The target is a cupin domain-containing protein from Bacteroidota, possibly a single domain of it.

Target sequence: MTRFALLTATLAVGVGLPSFAQTIPTASPVAKTTPAPGVVFPKGDRAPAQNFTGEVYVYLLVKDDPAFNCVSGNVTFAPGARSNWHTHAAGQILMVTEGLGYYQEKGQPIRLLRKGDVVKALPGVEHWHGASPKQGMTHISLNVNTEKGIVTWGRPVTDQEYNSYK

Starting nanobody, numbered sequentially along the chain: QVQLVESGGGSVQPGESLRLSCQASGRFPSMYTMAWYRQAPGKQRELVARIASDGTPAYGDSAWGRFTISRDNTRNTVYLQMTSLNVEDTAVYYCNGRRLAEGYPLDLENYWGRGTQVTVSS

In silico complex, binder last:
Amino acid sequence: MTRFALLTATLAVGVGLPSFAQTIPTASPVAKTTPAPGVVFPKGDRAPAQNFTGEVYVYLLVKDDPAFNCVSGNVTFAPGARSNWHTHAAGQILMVTEGLGYYQEKGQPIRLLRKGDVVKALPGVEHWHGASPKQGMTHISLNVNTEKGIVTWGRPVTDQEYNSYK
Amino acid sequence: QVQLVESGGGSVQPGESLRLSCQASGRFPSMYTMAWYRQAPGKQRELVARIASDGTPAYGDSAWGRFTISRDNTRNTVYLQMTSLNVEDTAVYYCNGRRLAEGYPLDLENYWGRGTQVTVSS
């Protein structure tokens, strides 16, 4: 029940707000397709088979930008899919956004990756990553200092190596 | 195979100018990013300037306000116009070219020149 607010429409006879164009860099490209509900970034295109086992997809987020000196992408692994062994001369950061994954550095046991996990693969450390056998995995990759090289590919991860997680 | 060959280095006095150039040769698609790096004795290699295929530049701290990067995509050549040179600019200057890797968009192929010496002394 009832009331009251008191009226006053004050016409703001303006000192005009400064109308200036900010010197804003051209906005980064926006993906033209809407991701499915619950998906942060698009899946992208099939990655080349020579560097991966199984189905892997890559969507480029940041292409070696002059201002940021990095490459970043959304990488999606189907169940059972994985990268070859590889190194990153300047390291790599992985940020898991969905699913259940495997990560292994040479000489170390497989580490399980879950949504929200962050992996820091140090420069020159040989490793691989991928999805678990029954559940896919999606992560953002970030590679900085790209003048040092981004990736040097090694051999495929064997089924014996892949299945060594227990 | 891509080769990057720098030229235009030399000895100058403080306050003078130099123009470096670097031409990519061989059979290859256009370079995506080209850049100049430098390494002074006892120091780590540092970015001087980068330029995207569309001509958009970015400058490292040492180059700000004094150096200008440009490129000629028809000649696959990048230039560095250096002005107001000082002794701290003495270094080997390296050309870098980056080509998109076929099929894997998160990889770039890096190519490096052998470097050209710039010496600033009175």
């Amino acid at each position: 029940m009832t009331r009251f607010a008191l009226l006053t429409a004050t016409l703001a006879v303006g000192v005009g707000l400064p109308s200036f164009a900010q010197t804003i860099p051209t906005a980064s490209p926006v993906a033209k397709t809407t991701p499915a509900p619950g998906v942060v970034f698009p899946k992208g295109d099939r990655a080349p088979a020579q560097n991966f086992t199984g189905e892997v997809y890559v969507y480029l987020l940041v292409k070696d930008d002059p201002a940021f000196n990095c490459v970043s992408g959304n990488v999606t692994f189907a169940p059972g899919a994985r990268s070859n062994w590889h190194t990153h001369a300047a390291g790599q950061i992985l940020m898991v956004t969905e699913g259940l994954g495997y990560y292994q550095e040479k000489g170390q046991p497989i580490r399980l990756l879950r949504k929200g996990d962050v992996v820091k693969a140090l420069p020159g450390v040989e490793h691989w990553h991928g999805a678990s056998p029954k559940q896919g995995m999606t992560h953002i990759s970030l590679n900085v200092n790209t003048e040092k090289g981004i990736v040097t590919w090694g051999r495929p991860v064997t089924d014996q190596e892949y299945n060594s997680y227990k | 195979q891509v080769q990057l060959v720098e030229s235009g280095g030399g000895s100058v006095q403080p306050g003078e100018s130099l123009r470096l150039s670097c031409q990519a040769s061989g059979r290859f698609p256009s370079m995506y990013t080209m850049a100049w790096y430098r390494q002074a004795p006892g120091k780590q290699r540092e970015l001087v300037a980068r330029i995207a295929s569309d001509g958009t530049p970015a400058y490292g701290d040492s180059a700000w306000g004094r150096f200008t990067i440009s490129r000629d995509n028809t000649r696959n050549t990048v230039y560095l116009q250096m002005t107001s040179l000082n002794v701290e600019d003495t270094a080997v200057y390296y050309c870098n070219g980056r080509r998109l890797a076929e099929g894997y968009p998160l990889d770039l192929e890096n190519y490096w020149g052998r470097g050209t010496q710039v010496t600033v002394s009175s």

All structures here are predicted, and every binding outcome is computed from them rather than measured.

The first round puts glycine in place of the binder's Thr33, in CDR1, which keeps predicted affinity at the starting design's baseline. The threonine only grazes the target's Asp64, so there is little to lose. Glycine makes no lasting contact and the pose shifts. The starting design remains the template.

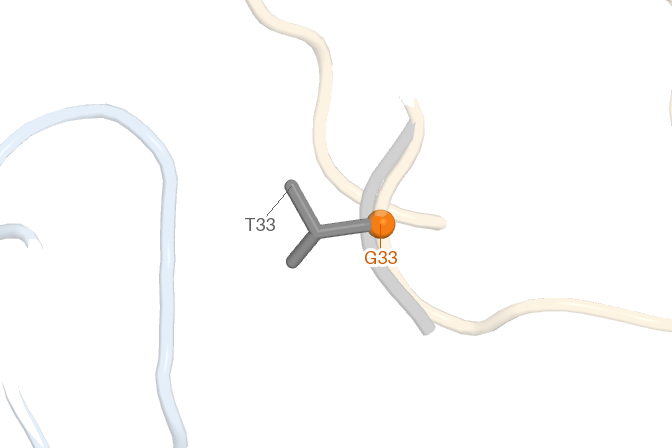
Glycine in place of Thr33, with the old binder laid onto the new pose and no target residue near enough to draw; close-ups show old side chains in gray, new ones in orange and target residues in blue. Here and below, any dashes link polar atoms that lie close in one sampled model; the description keeps to bonds found in a majority of the models.

Glutamate in place of Tyr32 in CDR1, together with tryptophan in place of Leu108 in CDR3, likely loses on binding against the template. Tyr32 rests against the target's Lys63 and Asp64, and Leu108 against its Asp64 and Ile150. The variant cannot be placed reliably. Charge repulsion or excess bulk could be responsible, but the swaps cannot be separated, and both are dropped.

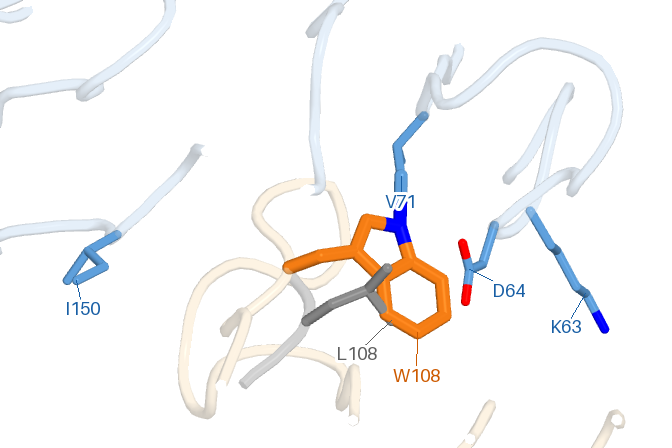
Tryptophan in place of Leu108, with target Lys63, Asp64, Val71 and Ile150.

With histidine in place of Gly103 in CDR3, modelled engagement of the target persists about unchanged. The glycine brushes the target's Pro48, and the histidine finds no steady partner. The template stays.

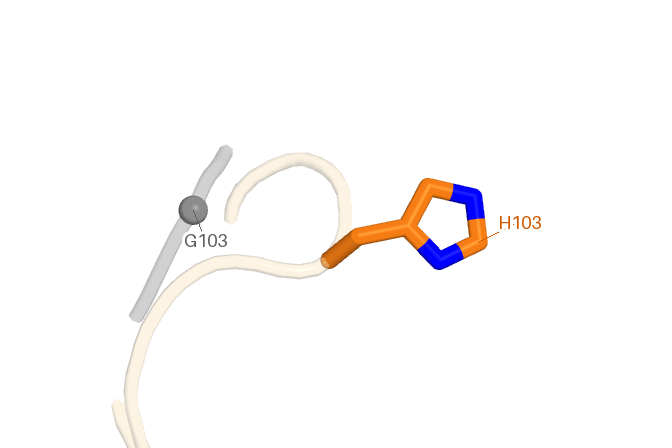
Histidine in place of Gly103, with the old binder laid onto the new pose and no target residue within drawing range.

Glutamate in place of Ala58 in CDR2 lowers predicted affinity. The alanine sits against the target's Pro66, whereas the variant has no dependable binding position. A long, charged side chain probably suits the nonpolar proline ring poorly, and alanine stays.

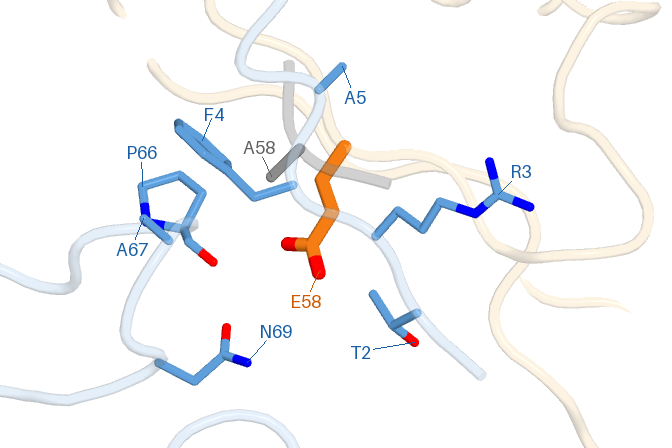
Glutamate in place of Ala58, with target Pro66, Ala67, Asn69 and residues Thr2 to Ala5.

Aspartate in place of Leu108, this time a lone swap, likely loses on binding. The model no longer settles on a trustworthy complex. Aspartate would remove the hydrophobic contact with the target's Ile150 and bring a like charge near its Asp64, either of which could explain the loss. Leucine is retained.

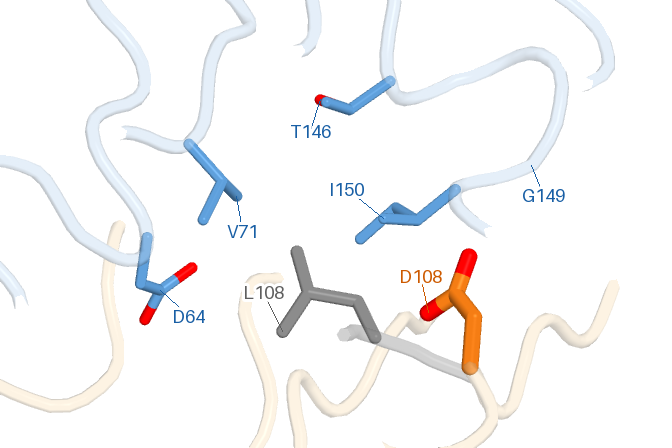
Aspartate in place of Leu108, with target Asp64, Val71, Thr146 and Ile150.

With threonine in place of Pro57 in CDR2 and glutamate in place of Gly103, predicted engagement intensifies. Thr57 lightly touches the target's Pro66, where the proline had no steady contact. Glu103 lies against the target's Gln50, where glycine only skimmed Pro48. The binder's Thr33 also gains a hydrogen bond to the Asp64 backbone, and its Ala58 reaches Ala67. This round cannot divide the credit, and both swaps enter the template.

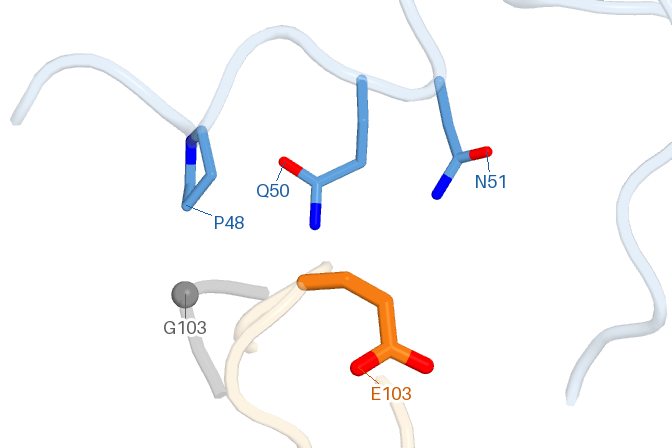
Glutamate in place of Gly103, with target Pro48, Gln50 and Asn51.

Arginine in place of Thr56 in CDR2 raises predicted affinity over the new template. The threonine hardly reaches the target's Pro66, while arginine packs against it and forms a salt bridge with Asp65. A long, positive side chain suits this acidic loop, apparently enough to outweigh the loss of Tyr32's and Thr33's contacts with target Asp64 and Ala58's with Ala67. Arg56 is carried forward.

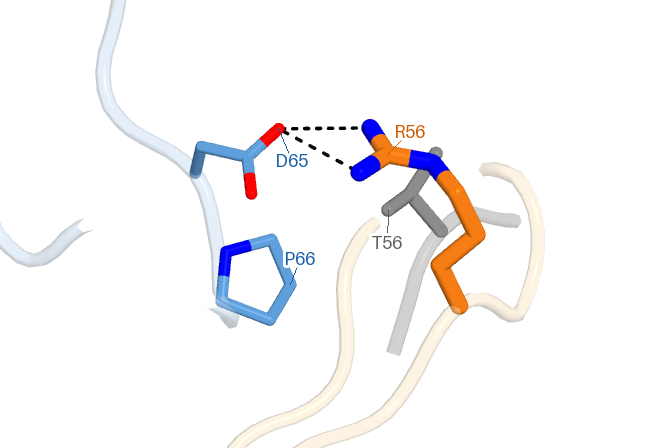
Arginine in place of Thr56, with target Asp65 and Pro66.

Phenylalanine in place of Leu100 in CDR3 likely wins on binding. The leucine has no consistent contact, but the ring lies against the target's Leu60, Lys63 and Val71, plausibly covering nonpolar surface that leucine left open. The binder's Tyr32 and Thr33 recover their contacts with Asp64, and Tyr32 adds a hydrogen bond to the Lys63 backbone. Phe100 joins the template.

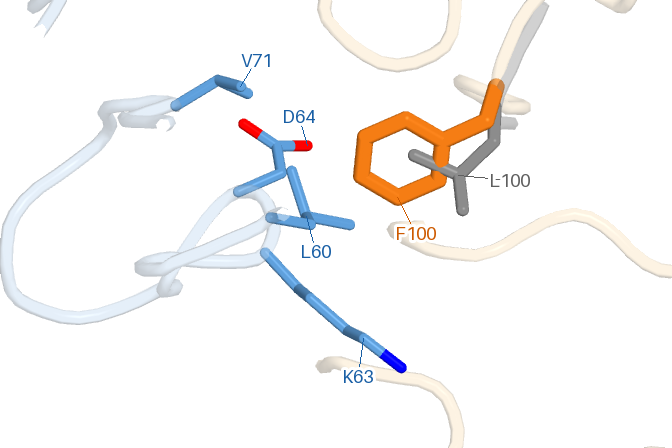
Phenylalanine in place of Leu100, with target Leu60, Lys63, Asp64 and Val71.

When glycine returns in place of Glu103, computed engagement wanes. In this template either residue only grazes the target's Pro48, Gln50 and Asn51, and the binder's Arg98 even gains packing against Thr146, so the contacts do not explain the drop. The reversal does suggest that glutamate contributes in its own right, and it stays.

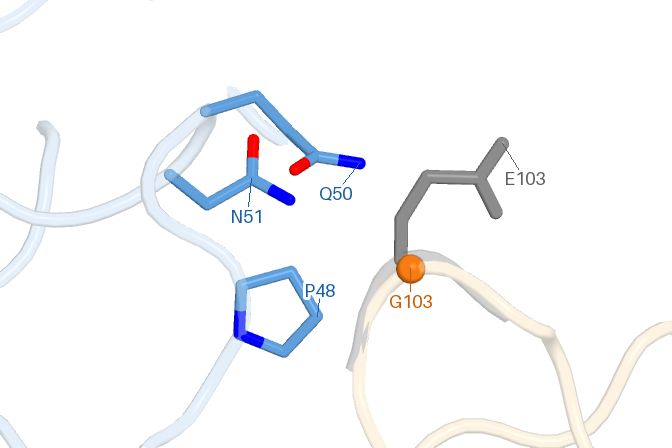
Glycine in place of Glu103, with target Pro48, Gln50 and Asn51.

Isoleucine in place of Leu108 lowers predicted affinity. Both isomers touch the target's Asp64, Val71, Thr146 and Ile150, and the binder's Arg98 gains a salt bridge with Glu147. However, Tyr32 loses its hold on target Lys63's backbone and on Asp64, and Ala58 leaves Ala67. Branching nearer the backbone may change how the binder seats. The swap is dropped.

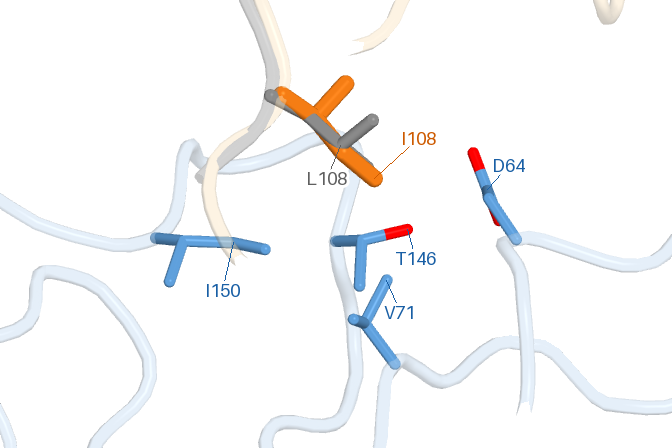
Isoleucine in place of Leu108, with target Asp64, Val71, Thr146 and Ile150.

Lysine in place of Tyr32, combined with isoleucine in place of Leu108, likely ties with the template on binding. Lys32 only brushes the target's Asp64, giving up tyrosine's packing and hydrogen bond. Ile108 keeps Val71 and picks up Lys63, but leaves Asp64, Thr146 and Ile150. The backbones of the binder's Pro105 and Asp107 now hydrogen-bond to Lys63, and Phe100 reaches Asp64. Meanwhile, Thr33 and Arg98 lose their bonds to Asp64, and Arg50 its hydrogen bond to Asn69. Since isoleucine alone scores worse, lysine seems to compensate through this rearrangement. Neither swap is kept.

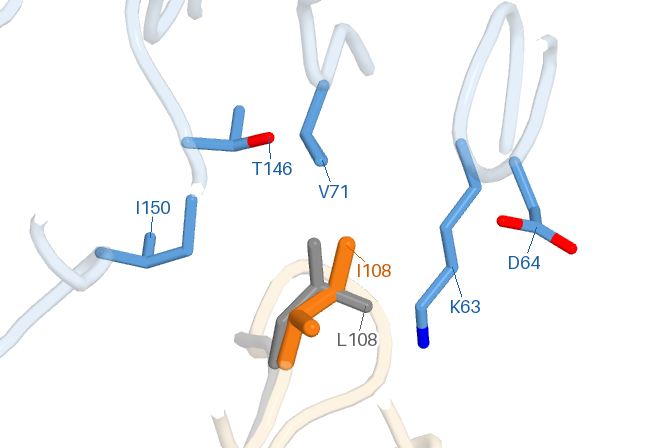
Isoleucine in place of Leu108 in the Lys32 variant, with target Lys63, Asp64, Val71, Thr146 and Ile150.

With tyrosine in place of Glu103, predicted engagement wanes sharply. Glutamate skims the target's Pro48, Gln50 and Asn51, whereas tyrosine settles against Trp153, and the binder's Phe100 loses Leu60. The new aromatic contact may pull CDR3 out of position. Bulk alone is a doubtful explanation, since histidine was tolerated here earlier. Glu103 remains.

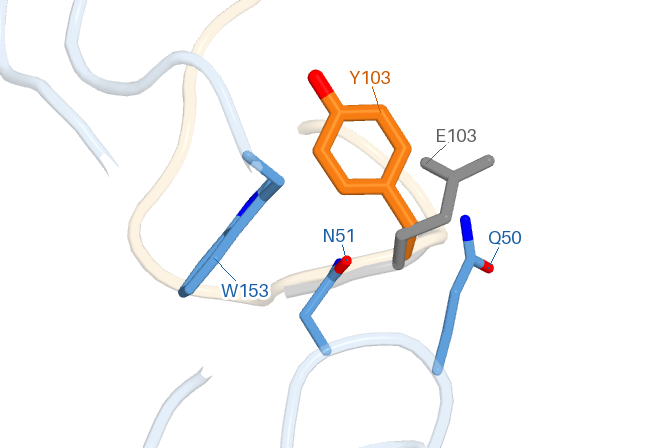
Tyrosine in place of Glu103, with target Gln50, Asn51 and Trp153.

Lysine in place of Ala52 in CDR2 greatly lowers predicted affinity. Alanine fits against the target's Pro66, and the variant yields no credible docking. Despite the nearby acidic residues, there is probably too little room for a long, charged side chain. The template keeps alanine.

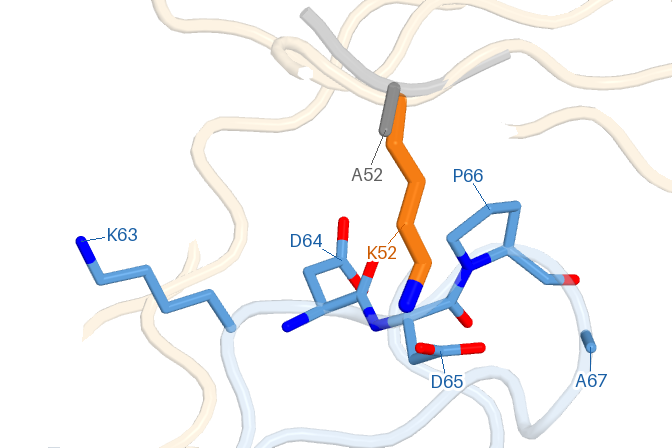
Lysine in place of Ala52, with the variant laid onto the earlier design's pose beside target Lys63 to Ala67.

Histidine in place of Tyr32 likely loses on binding. Tyrosine packs against the target's Lys63 and Asp64 and hydrogen-bonds to the Lys63 backbone. Histidine sustains none of this, perhaps because it is shorter, and the binder's Arg98 also stops packing against Glu147. Tyrosine stays.

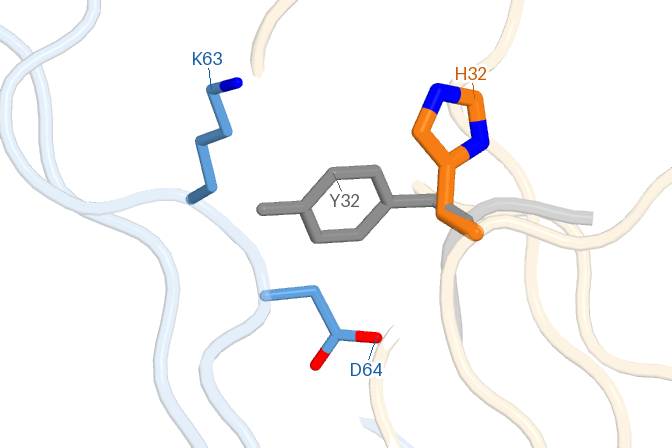
Histidine in place of Tyr32, with target Lys63 and Asp64.

With serine in place of Asp107 in CDR3, modelled engagement wanes. Aspartate rests against the target's Val151, while the smaller serine makes only glancing contact with Ile150, Val151 and Trp153. The binder's Arg98 gains a salt bridge with Glu147, but Phe100 again loses Leu60, which suggests that Asp107 helps position the loop. The swap is not kept.

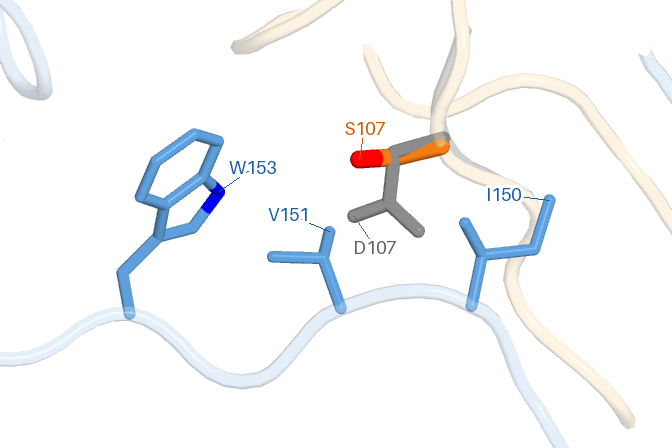
Serine in place of Asp107, with target Ile150, Val151 and Trp153.

The best design overall is the template from the eighth round, carrying Arg56, Thr57, Phe100 and Glu103. It is predicted to bind far better than the starting nanobody, with moderate confidence in the modelled interface.

Final sequence: QVQLVESGGGSVQPGESLRLSCQASGRFPSMYTMAWYRQAPGKQRELVARIASDGRTAYGDSAWGRFTISRDNTRNTVYLQMTSLNVEDTAVYYCNGRRFAEEYPLDLENYWGRGTQVTVSS

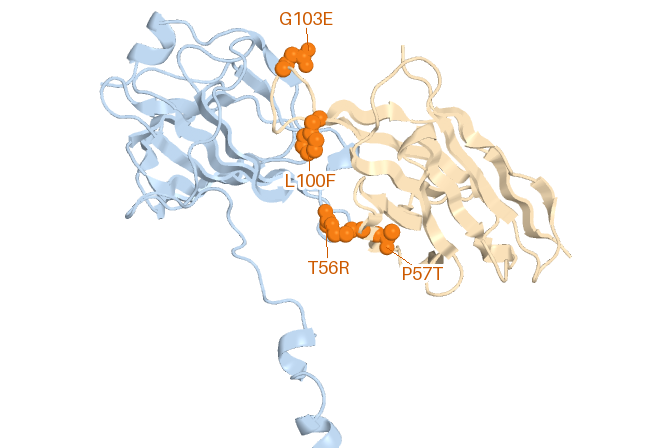
The whole final complex, with the target in pale blue, the binder in pale orange and the side chains that differ from the start as orange spheres.

The predictions favor a binder that grips the target's loop from Lys63 to Asn69 while covering the neighboring hydrophobic strands. At the loop, they favor arginine at binder position 56 for Asp65, small side chains at 52 and 58 against Pro66, and tyrosine at 32 beside Lys63 and Asp64. On the hydrophobic side, they favor phenylalanine at 100 over Leu60 and Val71, leucine at 108 by Ile150, and aspartate at 107 against Val151. Glutamate is preferred at 103, although its contacts do not show why.

Other binder residues carry the modelled interface but were never swapped. Arg50 hydrogen-bonds to target Pro66 and Asn69, and Arg98 pairs with Asp64. Tyr104 covers Phe52 and Trp153, Pro105 and Leu106 cover Val58, and Tyr37, Asn110 and Trp112 surround Glu147.

The predictions argue against long, charged side chains at binder positions 52 and 58, aspartate or a lone isoleucine swap at 108, histidine at 32, serine at 107, and glycine or especially tyrosine in place of Glu103. They also caution against judging a swap by one new contact, since several variants gain one and still fare worse as contacts elsewhere slip.